The target is pectinesterase inhibitor 9 from Arabidopsis thaliana.

Target sequence: TPNRSESDQFIVSSCQTTQYPSLCVHTLSAYATKIRHNNDQDLAQTALIISLARAKSVTIFVAKLTKETPKFKRREYLAIKDCIEVLGNSVDRLAQSVKELARAGHAVASEDFMWKMSNVQTWVSAALTDETTCLDGFSERAMGGKVKRLIRYKVVHVAQVTSNALALVNQFAEKRSVKFP

Starting nanobody, numbered sequentially along the chain: EVQLVESGGGLVQPGGSLRLSCAASGRAFSIMNLAWYRQAPGKGRELVAGINSAGKIIYADSVKGRFTISRDNAKNTLYLQMNSLRPEDTAVYYCVAQVIRSLRYSSSSSDADEYWGQGTLVTVSS

Every structure and binding outcome here comes from prediction, not measurement.

What happens when the nanobody takes Asn52Trp in CDR2, with Arg101Lys and Ser102Lys in CDR3? Predicted binding is far weaker than for the starting design. Asn52 originally rests against target Trp115, and Arg101 sits near the similarly charged target Lys99. Added bulk and positive charge may fit poorly, but the mutant cannot be placed reliably enough to tell.

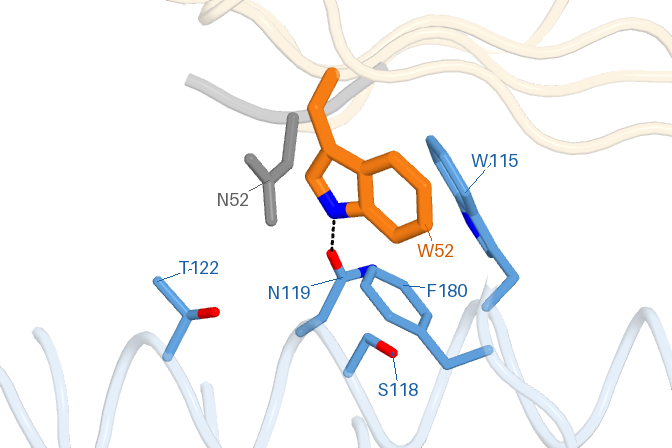
Asn52Trp near target Trp115, Asn119 and Thr122, with the old side chain gray, the new one orange and target residues blue. Dashes in these pictures mark polar contacts in a single prediction; the text follows the consensus of the predictions, so the two can differ.

How about Asn33Gln in CDR1, with Arg104Trp and Asp113Gln in CDR3? Predicted affinity is lower. Position 33 loses its hydrogen bond to target Asn119, while the CDR3 changes remove salt bridges to target Glu85, Lys99 and Arg103. New contacts, including those of Trp104 with target Thr59 and Ile60, apparently fail to compensate.

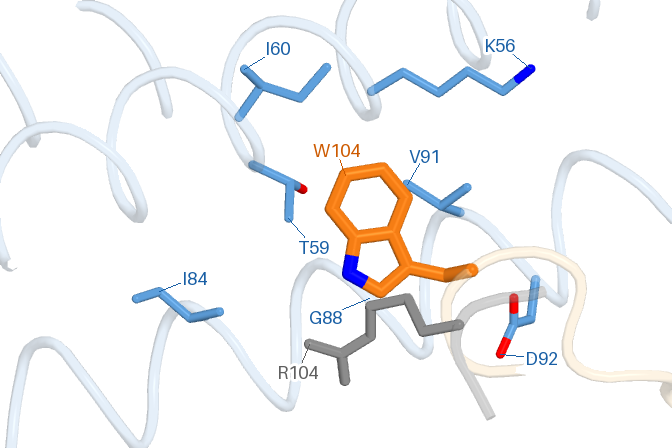
Arg104Trp among target Thr59, Ile60, Gly88 and Asp92.

Does Ser109Leu in CDR3 make a difference? Predicted binding is about the same, and the change is not kept. Unlike serine, leucine settles against target Ala95 and Lys99, while the binder's Arg104 switches its salt bridge from target Glu85 to Asp92. The added contact brings no clear benefit.

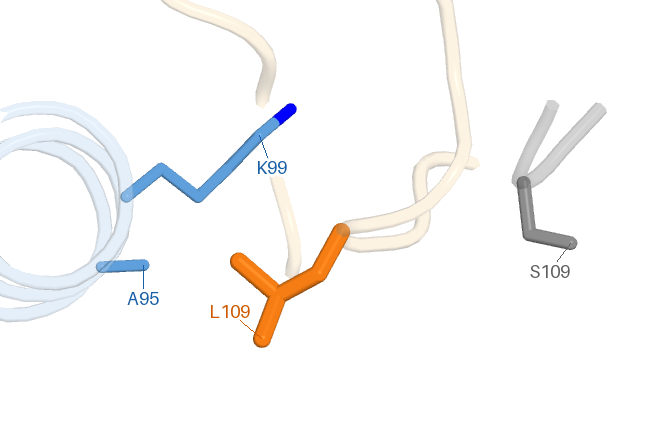
Ser109Leu beside target Ala95 and Lys99, with the old binder overlaid on the new pose.

What do Leu34Met in CDR1 and Val99His and Asp113Tyr in CDR3 do together? This mutant is predicted to bind far more weakly and has no dependable placement. Leu34 and Val99 only graze the target, whereas Asp113 pairs with target Lys99 and Arg103. Losing that negative charge is a plausible cause, though it is not isolated.

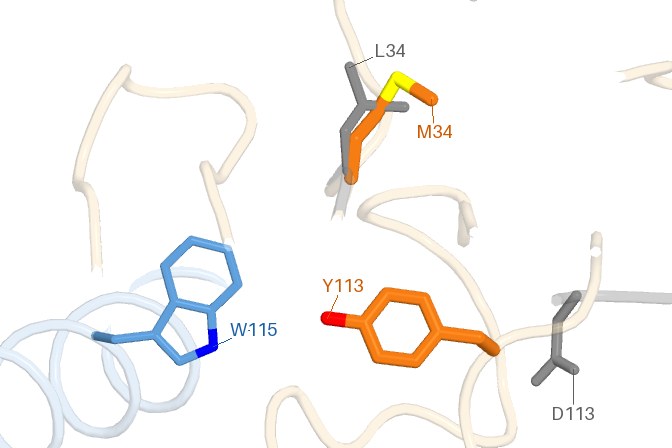
Asp113Tyr and Leu34Met with target Trp115, the old binder overlaid on the new pose.

What comes of Ile58Val in CDR2? Predicted affinity is higher, and this mutant becomes the running best. Both side chains lie against target Trp115. Valine, one carbon smaller, may fit more comfortably beside the large ring, but the contacts alone do not explain the gain.

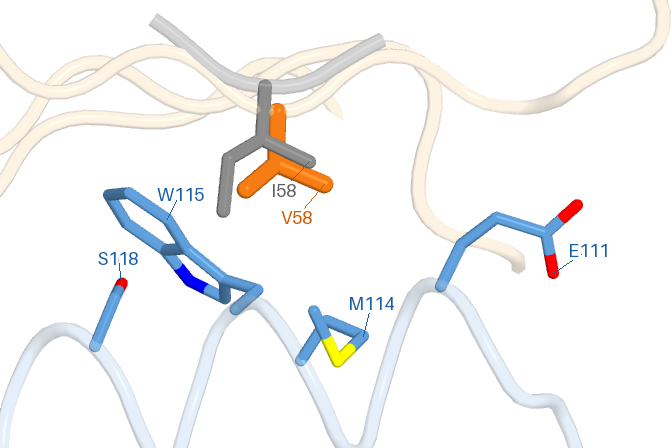
Ile58Val beside target Glu111, Met114, Trp115 and Ser118.

With Val58 in place, how does Gly50Tyr in CDR2 fare? It is predicted to be very harmful. Glycine just brushes target Trp115; with tyrosine, the nanobody sits differently and position 50 finds no lasting partner. There is probably no room for a ring in the original arrangement.

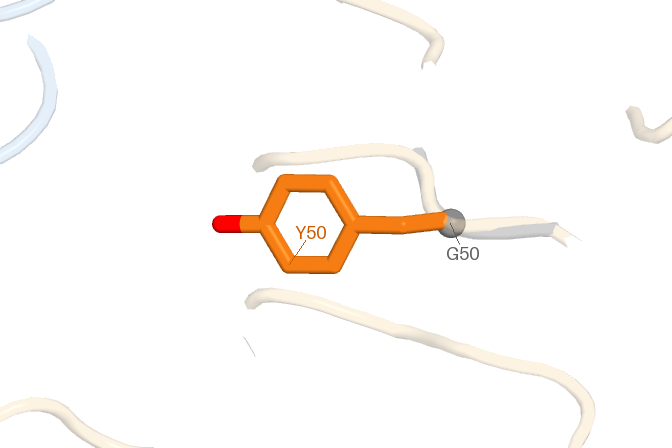
Gly50Tyr, with the old binder overlaid on the new pose.

What if CDR3 takes Gln98Lys, Ile100Pro and Ser106Gly? Predicted binding is much weaker. Gln98 hydrogen-bonds to target Glu100 and Asn119; lysine instead forms a salt bridge with that glutamate but approaches the target's positive Arg103 and Lys116. Pro100 loses contact with target Asp92, as does the backbone of the binder's Leu103, suggesting a reshaped loop. Position 106 has no stable contact either way.

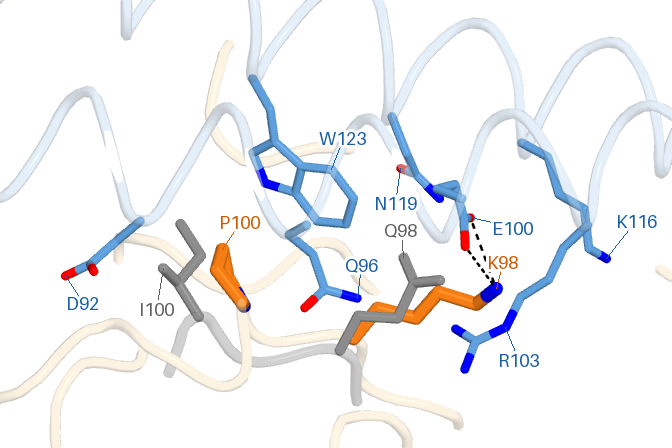
Gln98Lys and Ile100Pro with target Asp92, Glu100, Arg103, Lys116 and Trp123.

How does CDR2 respond to Asn52Ser, Lys56Thr and Val58Tyr? Predicted affinity is far lower, and no convincing complex emerges. In the running best, these positions touch target Trp115, Ser118 and Thr122. Tyrosine may crowd the tryptophan, and serine may be too short to keep Asn52's hydrogen bond to the threonine.

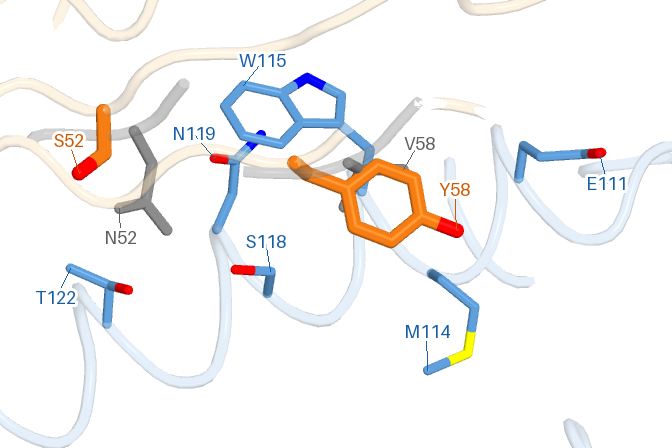
Val58Tyr and Asn52Ser near target Met114, Trp115, Ser118 and Thr122.

What about Asn33Ser in CDR1, with Leu103Val and Ser109Leu in CDR3? The mutant is predicted to bind more tightly, and all three changes join the running best. Ser33 gives up contact with target Trp123 but still touches target Trp115 and hydrogen-bonds to target Asn119. Val103 retains the backbone bond to target Asp92, which also gains bonds to the binder's Arg104. Leu109 again reaches target Ala95 and Lys99. This mutant alone cannot apportion the credit.

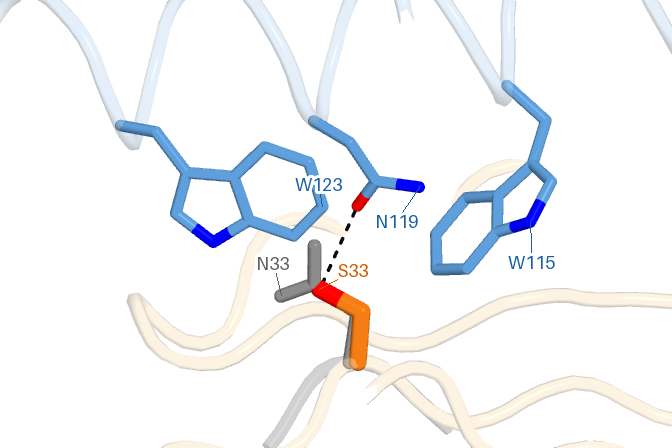
Asn33Ser beside target Trp115, Asn119 and Trp123.

Where do Val99Ser, Leu109Ser and Asp113Glu take CDR3? Predicted binding is slightly stronger, making this the running best. Ser99 gains a backbone hydrogen bond to target Gln96, and the longer Glu113 preserves the salt bridges to target Lys99 and Arg103. Position 109 lets go of the target, another sign that its leucine is dispensable. Farther away, the binder's Val58 now meets target Glu111 and Met114.

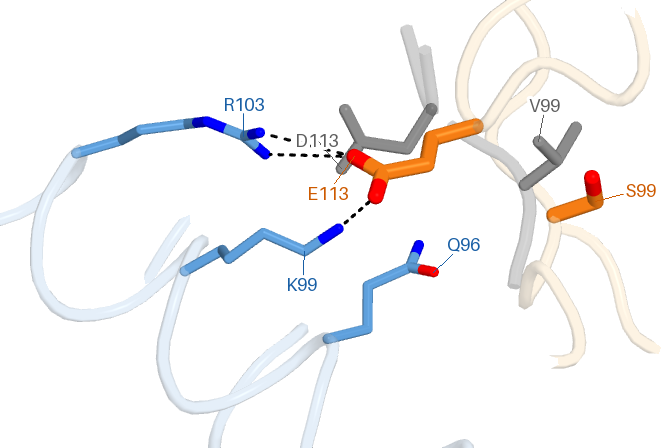
Asp113Glu and Val99Ser with target Gln96, Lys99 and Arg103.

What does the reversal Ser33Asn do by itself? Predicted affinity is much lower. Asparagine keeps the hydrogen bond to target Asn119 and regains target Trp123, yet the binder's Val58 loses target Glu111 and Met114. This isolates serine's value: it may supply the same bond in less space, letting the neighboring surface settle.

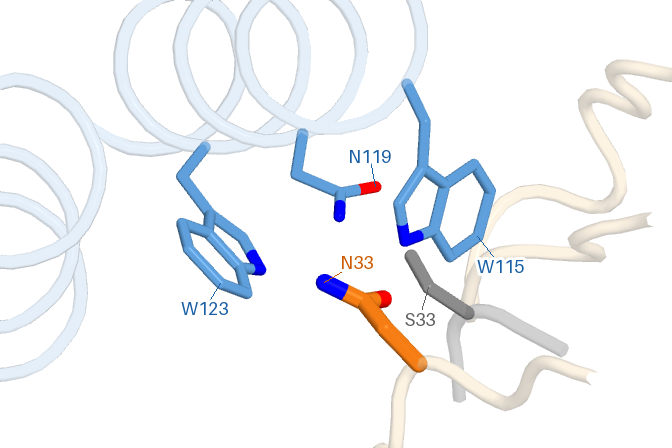
Ser33Asn beside target Trp115, Asn119 and Trp123.

Do Gln98Arg, Ser99Val and Glu113Asp in CDR3 shift the balance? Together they are predicted to be harmless but no real help, so the running best stands. Arg98 trades glutamine's hydrogen bonds for a salt bridge with target Glu100 and contact with target Trp123, while nearing the target's positive Arg103 and Lys116. Val99 loses the bond to target Gln96, and Asp113 the bridge to target Lys99. Gains and losses may cancel.

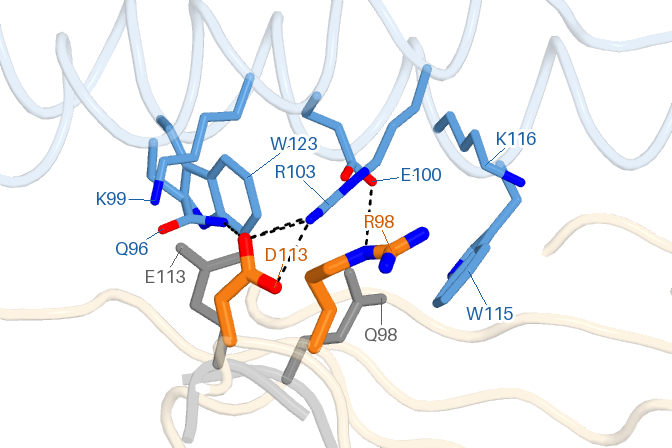
Gln98Arg and Glu113Asp with target Lys99, Glu100, Arg103, Lys116 and Trp123.

What follows from Ser33Gln in CDR1, plus Asn52Lys and Ala54His in CDR2? Predicted binding is far weaker. Gln33 still bonds to target Asn119 but leaves target Trp115. Lys52 finds other hydrogen bonds while losing the one to target Thr122, which His54 hardly reaches although alanine sat against it. All three side chains grow, so crowding is a reasonable guess.

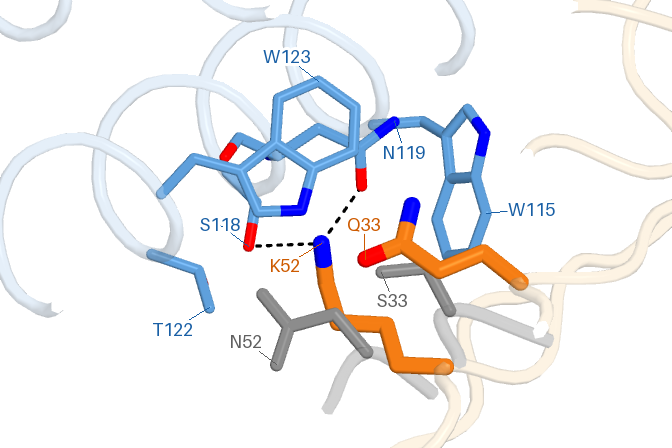
Asn52Lys and Ser33Gln among target Trp115, Ser118, Asn119, Thr122 and Trp123.

How does Ile100Phe play out in CDR3? The change is predicted to be very harmful. Isoleucine nestles among target Asp92, Arg93, Gln96 and Trp123, whereas phenylalanine misses the arginine and the tryptophan. A branched side chain seems to suit this spot better than a flat ring.

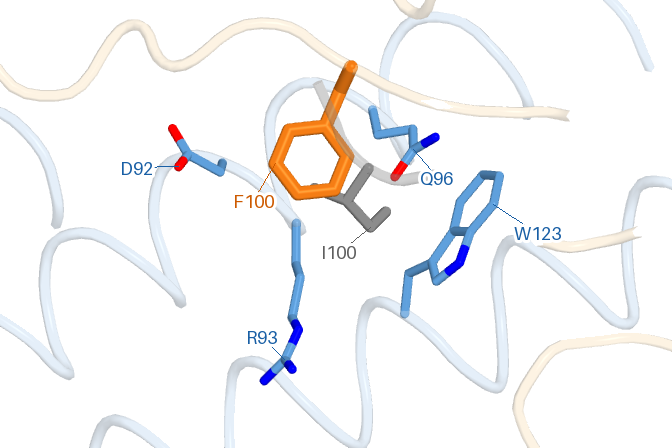
Ile100Phe among target Asp92, Arg93, Gln96 and Trp123.

And Glu113Asp on its own? This mutant is predicted to bind more weakly. The salt bridges to target Lys99 and Arg103 survive, but the binder's Gln98 loses its hydrogen bond to target Trp115, and Val58 parts from target Met114. The shorter acid may pull the nanobody slightly out of position, though the earlier mutant with Arg98 and Val99 tolerates it.

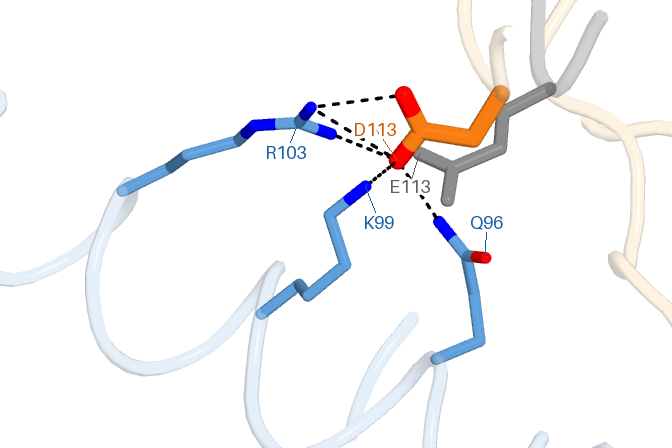
Glu113Asp beside target Gln96, Lys99 and Arg103.

What is the effect of Asn52Ser in CDR2, with Gln98Ile and Arg101Gln in CDR3? Predicted affinity is far lower. Hydrogen bonds disappear at every changed position: from 52 to target Ser118 and Thr122, from 98 to target Glu100, Trp115 and Asn119, and from the backbone of 101 to target Gln96. Their combined loss probably explains the drop.

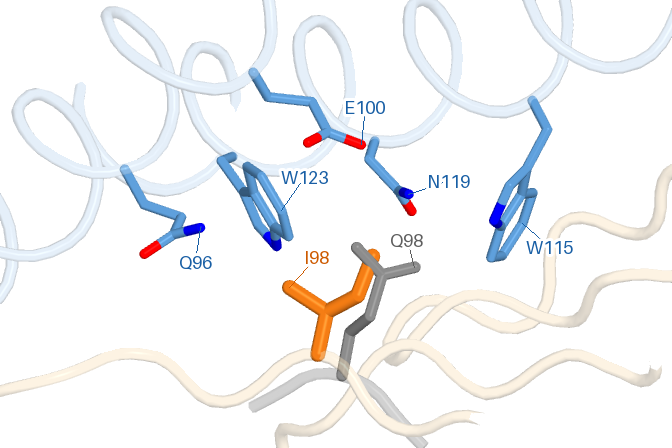
Gln98Ile among target Glu100, Trp115, Asn119 and Trp123.

How do Ser99Val, Arg101Pro and Glu113Asp work out in CDR3? Predicted binding is essentially unchanged, and none is kept. Positions 99 and 101 lose their backbone bonds to target Gln96, while Asp113 bonds to that glutamine and drops target Lys99. The contacts do not show why aspartate is tolerated here but costly alone, although both tolerant mutants carry Val99.

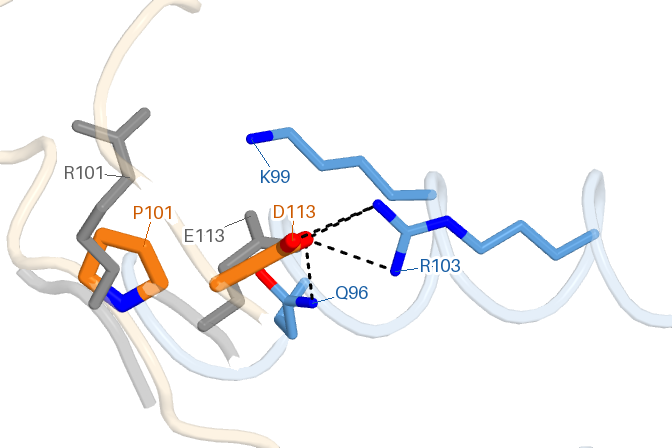
Glu113Asp and Arg101Pro with target Gln96, Lys99 and Arg103.

The best design overall carries Asn33Ser, Ile58Val, Val99Ser, Leu103Val and Asp113Glu. Its predicted binding is far stronger than the starting nanobody's, and its interface is modelled with confidence.

Final sequence: EVQLVESGGGLVQPGGSLRLSCAASGRAFSIMSLAWYRQAPGKGRELVAGINSAGKIVYADSVKGRFTISRDNAKNTLYLQMNSLRPEDTAVYYCVAQSIRSVRYSSSSSDAEEYWGQGTLVTVSS

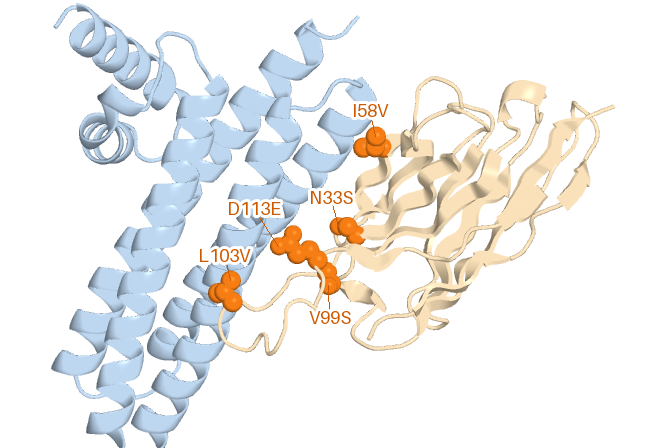
The final complex, with the target pale blue, the binder pale orange and side chains that differ from the start as orange spheres.

Around the target's Trp115, the predictions favor compact binder side chains: Ser33, Gly50 and Val58, alongside the unvaried Ala35 and Leu47. They also favor polar groups that fit closely, with Ser33 bonding to target Asn119 and Asn52 to target Ser118 and Thr122, although position 52 is only ever changed alongside others.

In CDR3, the favored design has a polar Gln98 facing target Glu100 and Asn119, a branched hydrophobic Ile100 against target Trp123, and residues 102 to 104 holding target Asp92 through hydrogen bonds and a salt bridge. An acid at 113 complements target Lys99 and Arg103, with glutamate preferred in the final sequence. Positions 101 and 109 appear more forgiving. The predictions argue against adding bulk around target Trp115, putting phenylalanine at binder position 100, or making combinations that strip away the polar contacts at 52 and 98 or the charge at 113.